Edits to a minibinder against an aspartate/glutamate racemase family protein

The target was an aspartate/glutamate racemase family protein from Comamonadaceae, possibly a single domain of it.

Target sequence: MLDTRFPRPPGDVGHPDAFGVPVRRHVVRGAWPGTIVQTAAGLRAAGVAPAFVRAVQALEAEGARAVTTSCGFLVLLQDELQAAARVPVVTSSLLQLPGLLAHQARVGVLTISAAALGPEHLLAAGVPAGRLADVVVQGVDPAGEFATAILGNRDTLDMDKASREVVDAALALRRREPSLQAVVLECTNLPPYRQAVEAATGLKTWALTDDERLLRPWC

Starting binder sequence: MSRYEYLDRRLREFAEGVERLLKGEMSKDEYYILRWSVRQFRDQAEDKGFDGAYDSAVALLEIIEKNR

A model of the two together, with the target as the first chain:
């Protein structure tokens, strides 16, 4: 888990009931949203990978059947974190992109920061370089309530304003690519708004909480 | 880093990539990465009303797409 103070409403990946199964949490101290929501170069310069490797190993030693994260930008560490564990490690909802692209010509991504999300994140998620053009990335307003509360690590979040901002971003995404059928919710704080997005856009949303690899061990 | 410093740095990086493309020094994967990156930058510049950055990105994309 990132070191955060903002509210995590029902549906947020960090909420106790997000997955409907027992969840053990490991907070990585000093891993703030501004440290992790970065370009590939920025994340490497922050030097956080060893702390996350240790957290994954500790969770596995405590009996975790699968490990996930509270930030979709950690997909950049996917291979390193998976190599540190025998159980599935699913760093990001972005890991669902290859499966969606196998059956759809275009897939959308809704992110907290379009400026920080780059081709390196998509490649780390397993998107082939030749399919990059088929992934359409839309960010929320960087000056809006959602982005500033989460990236600024505030202790308050106006959910009504955040919902409108998230829906507005999803509508902009659909306008950019009208043929979209699906959108991946990159940010682990986006799932609380998924019903509003689906109602406004008609898109099917895909969240980290939907990933089979996290759910399969209990089935 | 100021906003103008960030935009200028990104555009220089893209221009260097285009130079490599024109010299035949770019792999197919690097081409896809460059094209995606410049398209994303163009769309962000349009959304924020950064007209100069938008125009520069459009010009770079014309070159990129002609040298596919």
């Amino acid at each position: 888990m990132l070191d955060t103070r903002f509210p995590r409403p029902p549906g947020d990946v960090g909420h106790p009931d997000a997955f409907g199964v027992p969840v053990r949490r490991h907070v990585v101290r000093g891993a703030w949203p501004g440290t992790i929501v970065q370009t590939a170069a920025g994340l490497r310069a922050a030097g956080v990978a060893p702390a996350f490797v240790r957290a994954v190993q500790a969770l596995e030693a405590e009996g975790a059947r699968a490990v996930t994260t509270s930030c979709g930008f950690l997909v950049l560490l996917q291979d390193e974190l998976q190599a540190a564990a025998r159980v599935p490690v699913v760093t990001s909802s972005l890991l669902q992109l290859p499966g969606l692209l196998a059956h759809q010509a275009r897939v959308g991504v809704l992110t907290i920061s379009a400026a920080a999300l780059g081709p390196e994140h998509l490649l780390a998620a397993g998107v082939p370089a030749g399919r990059l053009a088929d992934v359409v990335v839309q960010g929320v307003d960087p000056a809006g309530e959602f982005a500033t509360a989460i990236l600024g690590n505030r202790d308050t979040l106006d959910m009504d304003k955040a919902s409108r901002e998230v829906v507005d971003a999803a509508l902009a995404l659909r306008r950019r690519e009208p043929s979209l059928q699906a959108v991946v919710l990159e940010c682990t704080n986006l799932p609380p708004y998924r019903q509003a997005v689906e109602a406004a856009t008609g898109l099917k949303t895909w969240a980290l909480t939907d990933d089979e690899r996290l759910l399969r061990p209990w089935c | 880093m100021s906003r103008y410093e960030y935009l200028d740095r990104r555009l220089r990086e893209f221009a260097e990539g285009v130079e490599r493309l024109l010299k035949g020094e770019m792999s197919k994967d690097e081409y896809y990465i460059l094209r995606w990156s410049v398209r994303q930058f163009r769309d962000q510049a349009e959304d924020k009303g950064f007209d100069g950055a938008y125009d520069s990105a459009v010009a770079l994309l014309e070159i990129i797409e002609k040298n596919r």

All structures and effects on binding were computed predictions, and none was measured.

1. Changing binder aspartate 8 to serine was predicted to be tolerated. Neither side chain at this first-helix position made a lasting contact with the target, so the negative charge appeared dispensable. The starting design remained the reference, the best design so far.

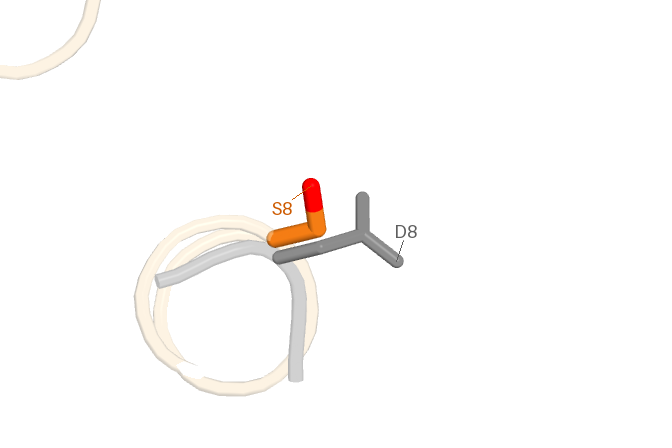
Aspartate 8 to serine, with no target residue near enough to draw; close-ups show the old side chain in gray, the new in orange and target residues in blue. Only one of the repeated predictions is pictured each time, with dashes for its possible hydrogen bonds; only those that persist from model to model count as bonds in the text.

2. A variant combining tyrosine 32 to phenylalanine with aspartate 43 to glycine greatly underperformed in silico and was dropped. In the reference, these second-helix residues had touched separate sites: Tyr32 lay against target Ala129 and Gly130, and Asp43 formed a salt bridge with target Arg176. The variant could not be placed reliably on the target. Glycine removed a contacting side chain and may have weakened the helix, but the loss of the tyrosine hydroxyl was not tested separately.

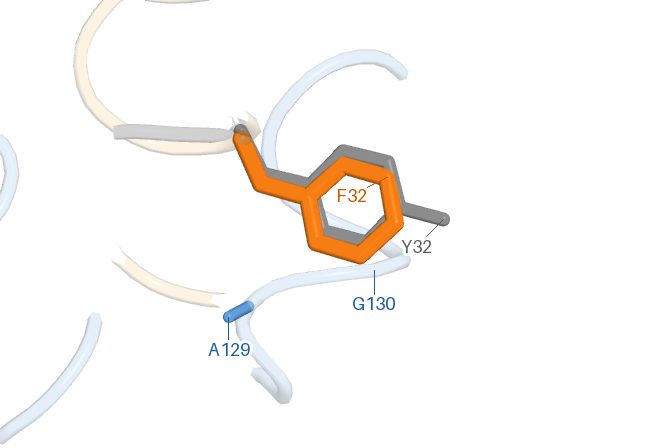
Tyrosine 32 to phenylalanine, with target Ala129 and Gly130.

3. Tyrosine 32 to histidine, together with serine 37 to arginine, was predicted to be damaging and was not kept. His32 preserved the packing on target Ala129 and Gly130. Ser37, also in the second helix, had only grazed target Pro119, whereas Arg37 rested on it and formed a salt bridge with target Glu120. However, binder Gln44 lost its hydrogen bond and packing with target Ala114, and binder Arg39 came near the similarly charged target Arg106. These changes may have outweighed the new ion pair.

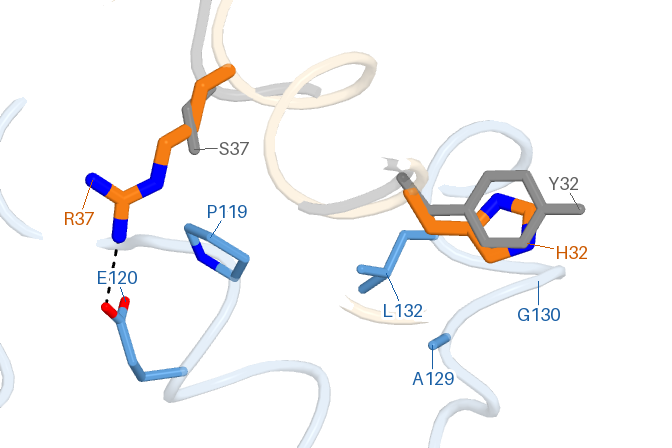
Tyrosine 32 to histidine and serine 37 to arginine, with target Pro119, Glu120, Ala129, Gly130 and Leu132.

4. With aspartate 43 to asparagine, the design was far more likely to bind, by the model. Asn43 gave up the salt bridge to target Arg176 but still packed against it. Further along the second helix, binder Glu46 and Asp47 both gained salt bridges to that arginine, and Asp47 also hydrogen-bonded to target Gln138. A neutral amide of similar size plausibly relieved crowding of negative charge and let the neighboring acids engage. This variant became the reference.

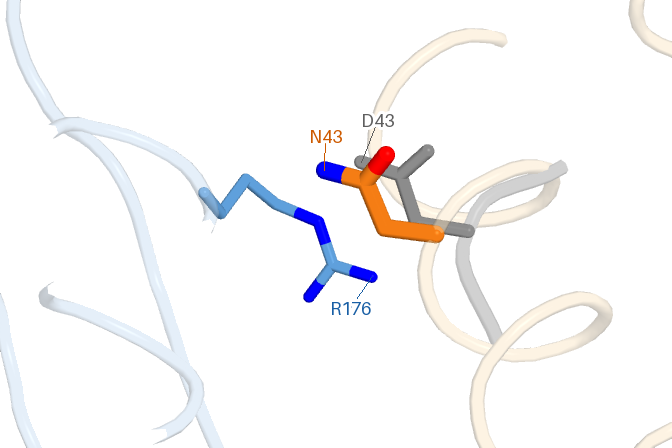
Aspartate 43 to asparagine, with target Arg176.

5. Editing isoleucine 33 to phenylalanine and glutamine 40 to leucine was predicted to be severely damaging. On the reference's second helix, Ile33 fitted against target Pro119 and Leu123, while Gln40 packed on target Val137 and hydrogen-bonded to its backbone. The variant had no dependable binding arrangement and was discarded. Leucine cannot make that hydrogen bond, and phenylalanine may have been too bulky; either could have been responsible.

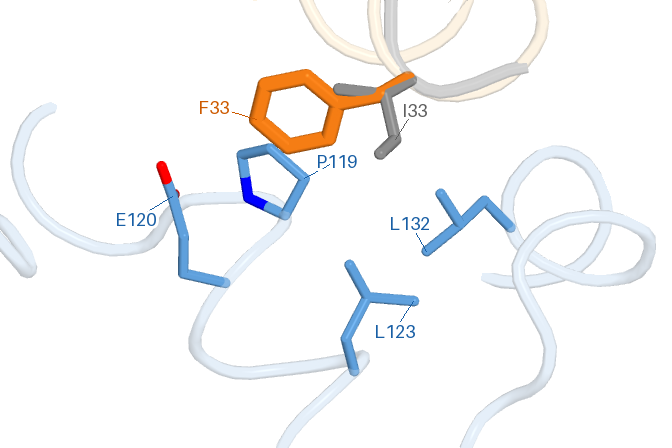
Isoleucine 33 to phenylalanine, overlaid on the earlier design's pose, with target Pro119, Glu120, Leu123 and Leu132.

6. The pairing of phenylalanine 50 to alanine and leucine 60 to phenylalanine outperformed the reference in silico. Neither position 50, in a loop, nor position 60, in the third helix, held a steady target contact before or after, but binder Tyr6 newly packed on target Ala115. Repacking within the binder might have shifted its first helix, although the contacts did not establish a cause or single out either edit. Both were carried forward with Asn43 as the new reference.

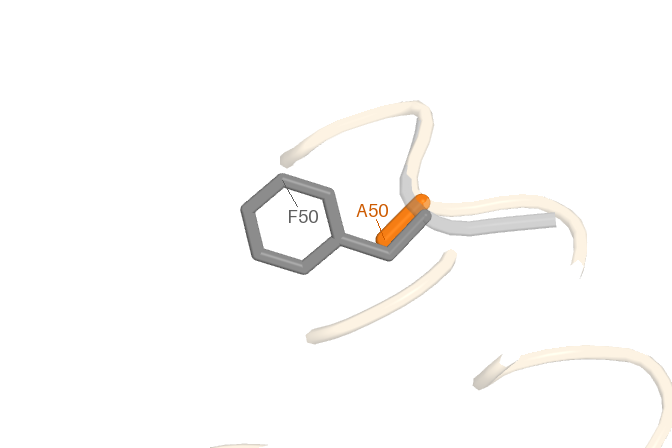
Phenylalanine 50 to alanine, with no target residue close enough to show.

7. Tyrosine 32 to histidine, this time alone, was predicted to be neutral, and the reference was retained. The smaller ring covered target Ala129 and Gly130 as tyrosine had, suggesting that either flat side chain suited these small residues. This pointed to Arg37 as the likelier problem in variant 3, although that variant had been built on an earlier reference.

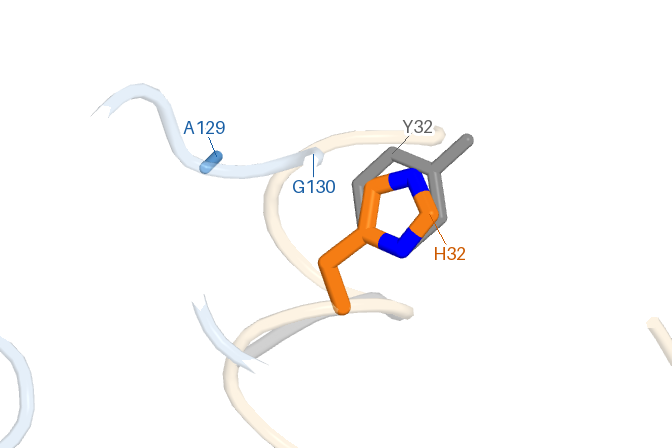
Tyrosine 32 to histidine, with target Ala129 and Gly130.

8. Tyrosine 6 to isoleucine plus glutamine 40 to phenylalanine left the design much less likely to bind, by the model, and was rejected. The edits replaced the first-helix ring lying on target Ala115 and the amide bonded to the backbone of target Val137. No credible complex emerged. As in variant 5, a hydrophobic residue at position 40 may have left a backbone group on the target's strand without a partner, but the accompanying edit again confounded the result.

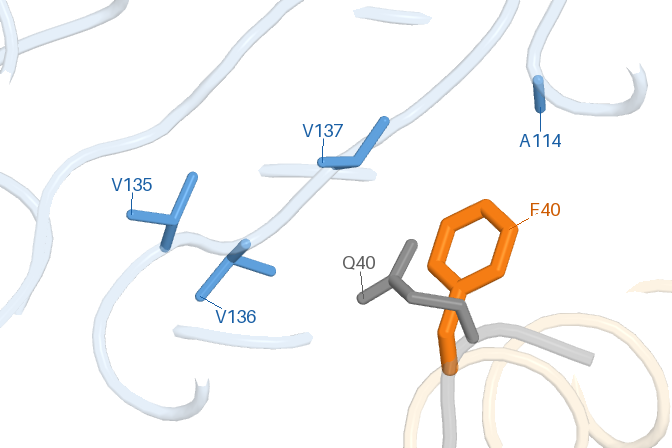
Glutamine 40 to phenylalanine, with target Ala114, Val135, Val136 and Val137.

9. Arginine 35 to glutamine and glycine 52 to aspartate were together predicted to be tolerated. Arg35, in the second helix, had merely brushed target Ala133, and Gln35 made no persistent contact. Position 52, in the third helix, stayed clear of the interface with either residue. The shift toward negative charge apparently mattered little here, and the reference stood.

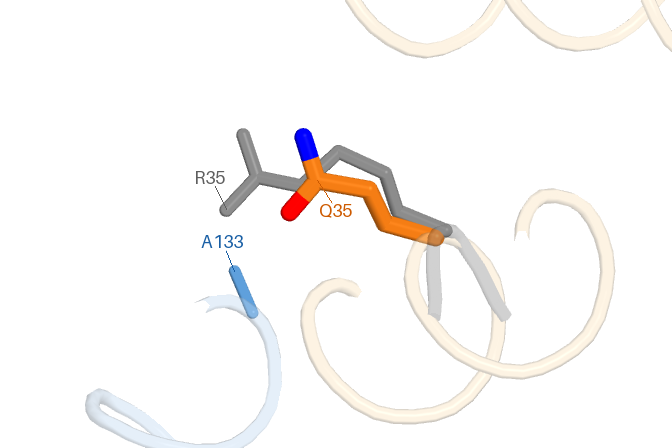
Arginine 35 to glutamine, with target Ala133.

10. Changing lysine 66 to alanine made no appreciable difference in silico and was not adopted. This position, near the end of the third helix, engaged the target neither before nor after the edit.

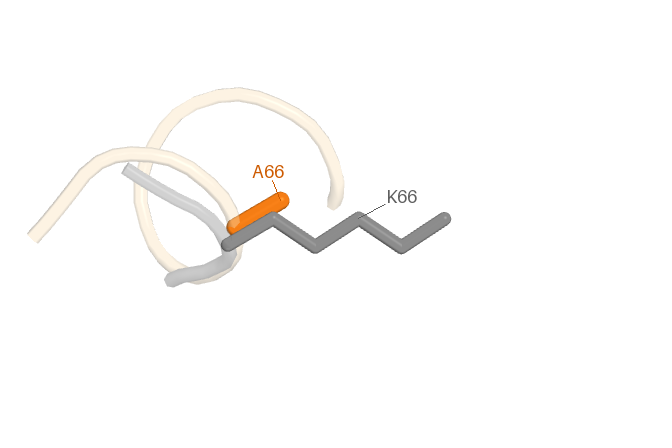
Lysine 66 to alanine, with no target residue within drawing range.

11. The variant carrying aspartate 47 to phenylalanine underperformed in silico and was set aside. Asp47 had supplied a hydrogen bond to target Gln138 and a salt bridge to target Arg176. The ring instead packed on target Gln138, Asp141, Ala169 and Ala172. The backbone of binder Asn43 gained a hydrogen bond to Arg176, while binder Gln44 lost its bond to the backbone of target Ala114. Broader packing seemed a poor exchange for specific polar interactions at this site.

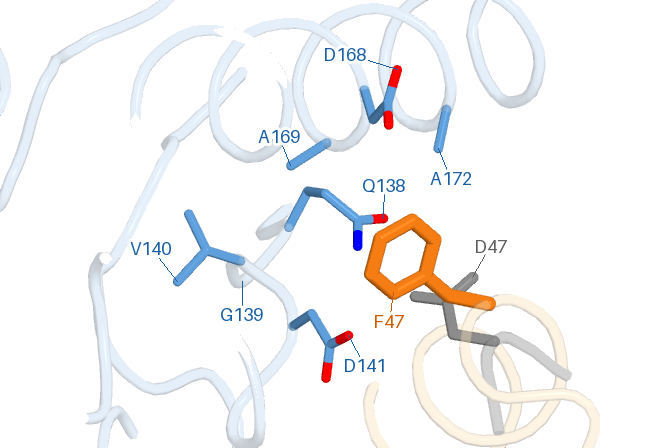
Aspartate 47 to phenylalanine, with target residues including Gln138, Asp141, Ala169 and Ala172.

12. After the edit of aspartate 29 to glutamate, the design was about as likely to bind, by the model. Both acids rested on target Ala129 from the start of the second helix, so the extra methylene appeared to add little. The reference was unchanged.

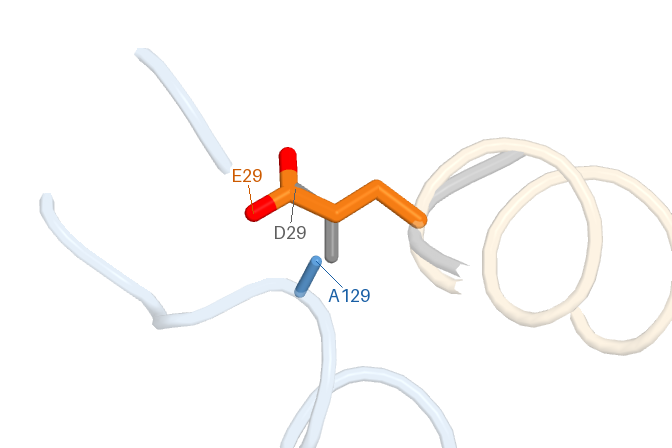
Aspartate 29 to glutamate, with target Ala129.

13. Glutamate 46 to glycine was predicted to be highly damaging and was not taken forward. Glu46 had formed a salt bridge with target Arg176, and the variant yielded no trustworthy bound structure. This single edit showed that the position mattered, though the cause could have been the lost ion pair, glycine's tendency to destabilize helices, or both.

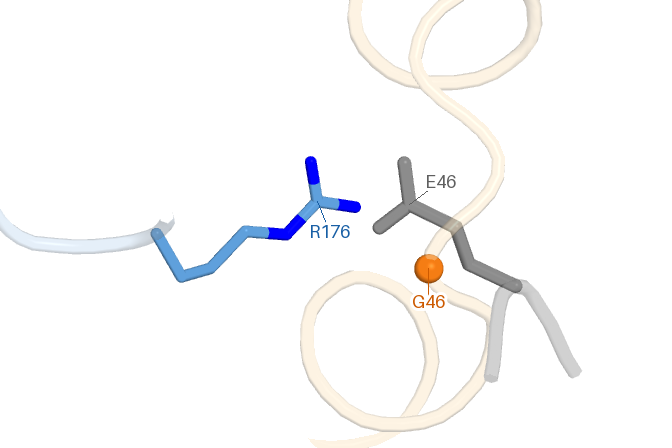
Glutamate 46 to glycine, with target Arg176.

14. Combining lysine 23 to arginine with tyrosine 32 to histidine matched the reference in silico without displacing it. Position 23, in the first helix, kept its positive charge and remained outside the interface. His32 again sat against target Ala129 and Gly130, in agreement with variant 7.

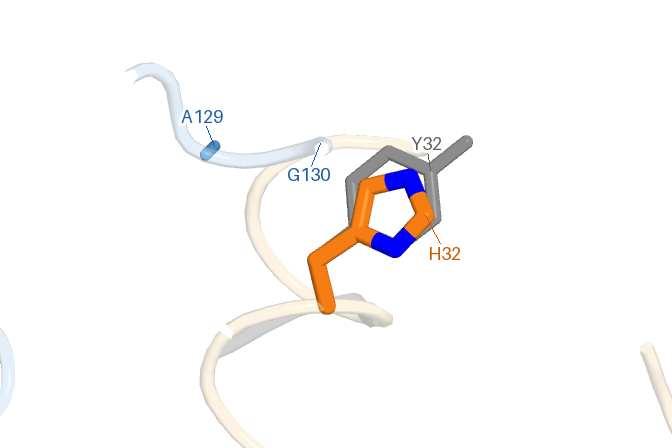
Tyrosine 32 to histidine, with target Ala129 and Gly130.

15. Glutamine 40 to proline with glutamate 46 to serine fell far below the reference in silico and was discarded. The edits removed the side chains that had hydrogen-bonded to the backbone of target Val137 and paired with target Arg176, and the binder's placement became uncertain. Proline could also have kinked the second helix. The result was consistent with earlier losses at both positions but could not be divided between them.

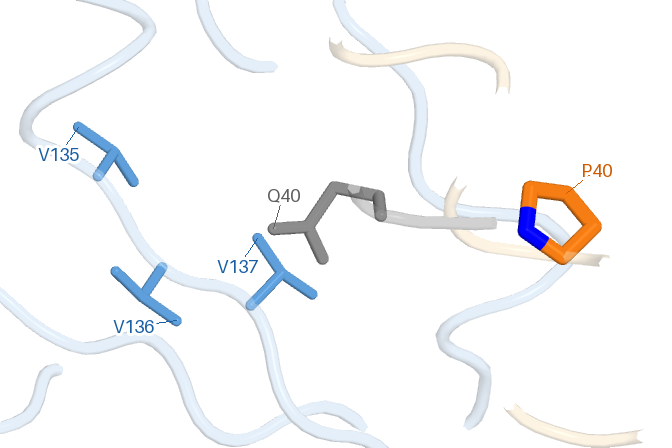
Glutamine 40 to proline, overlaid on the earlier design's pose, with target Val135, Val136 and Val137.

The best design overall was variant 6, carrying aspartate 43 to asparagine, phenylalanine 50 to alanine and leucine 60 to phenylalanine. It greatly outperformed the starting design in silico, and its interface was predicted with confidence.

Final binder sequence: MSRYEYLDRRLREFAEGVERLLKGEMSKDEYYILRWSVRQFRNQAEDKGADGAYDSAVAFLEIIEKNR

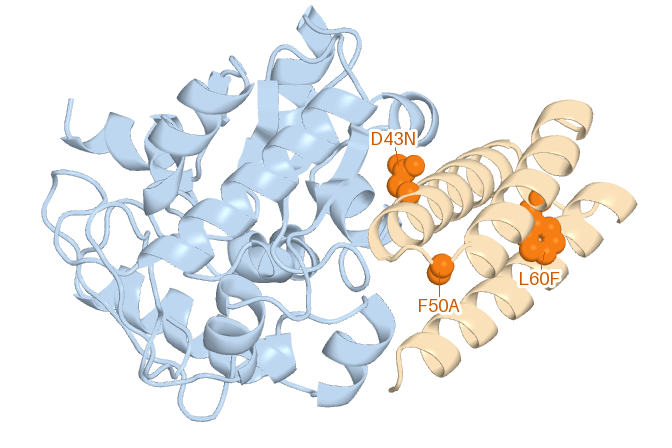
The final complex, with the target in pale blue, the binder in pale orange and side chains that differ from the start as orange spheres.

The predictions favored a binder that met this target mainly through its second helix. Binder Trp36 packed among target Gly118, Pro119, Leu122, Leu132 and Val137 and hydrogen-bonded to the backbone of Leu132 and Val135; it appeared central but was never edited. Nearby, hydrophobic Ile33 covered target Pro119 and Leu123, position 32 accepted tyrosine or histidine, and position 29 accepted either acid. Binder Tyr6 added packing on target Ala115. The amides of binder Gln40 and Gln44 suited the backbone of target Val137 and Ala114, respectively. Around target Arg176, the preferred arrangement was a neutral Asn43, which hydrogen-bonded to it in the final model, followed by acidic Glu46 and Asp47.

The predictions argued against glycine at binder position 46, phenylalanine at 47 and a return to aspartate at 43. Less certainly, because the evidence came from paired edits, they also disfavored replacing Gln40, placing glycine at 43 or introducing arginine at 37.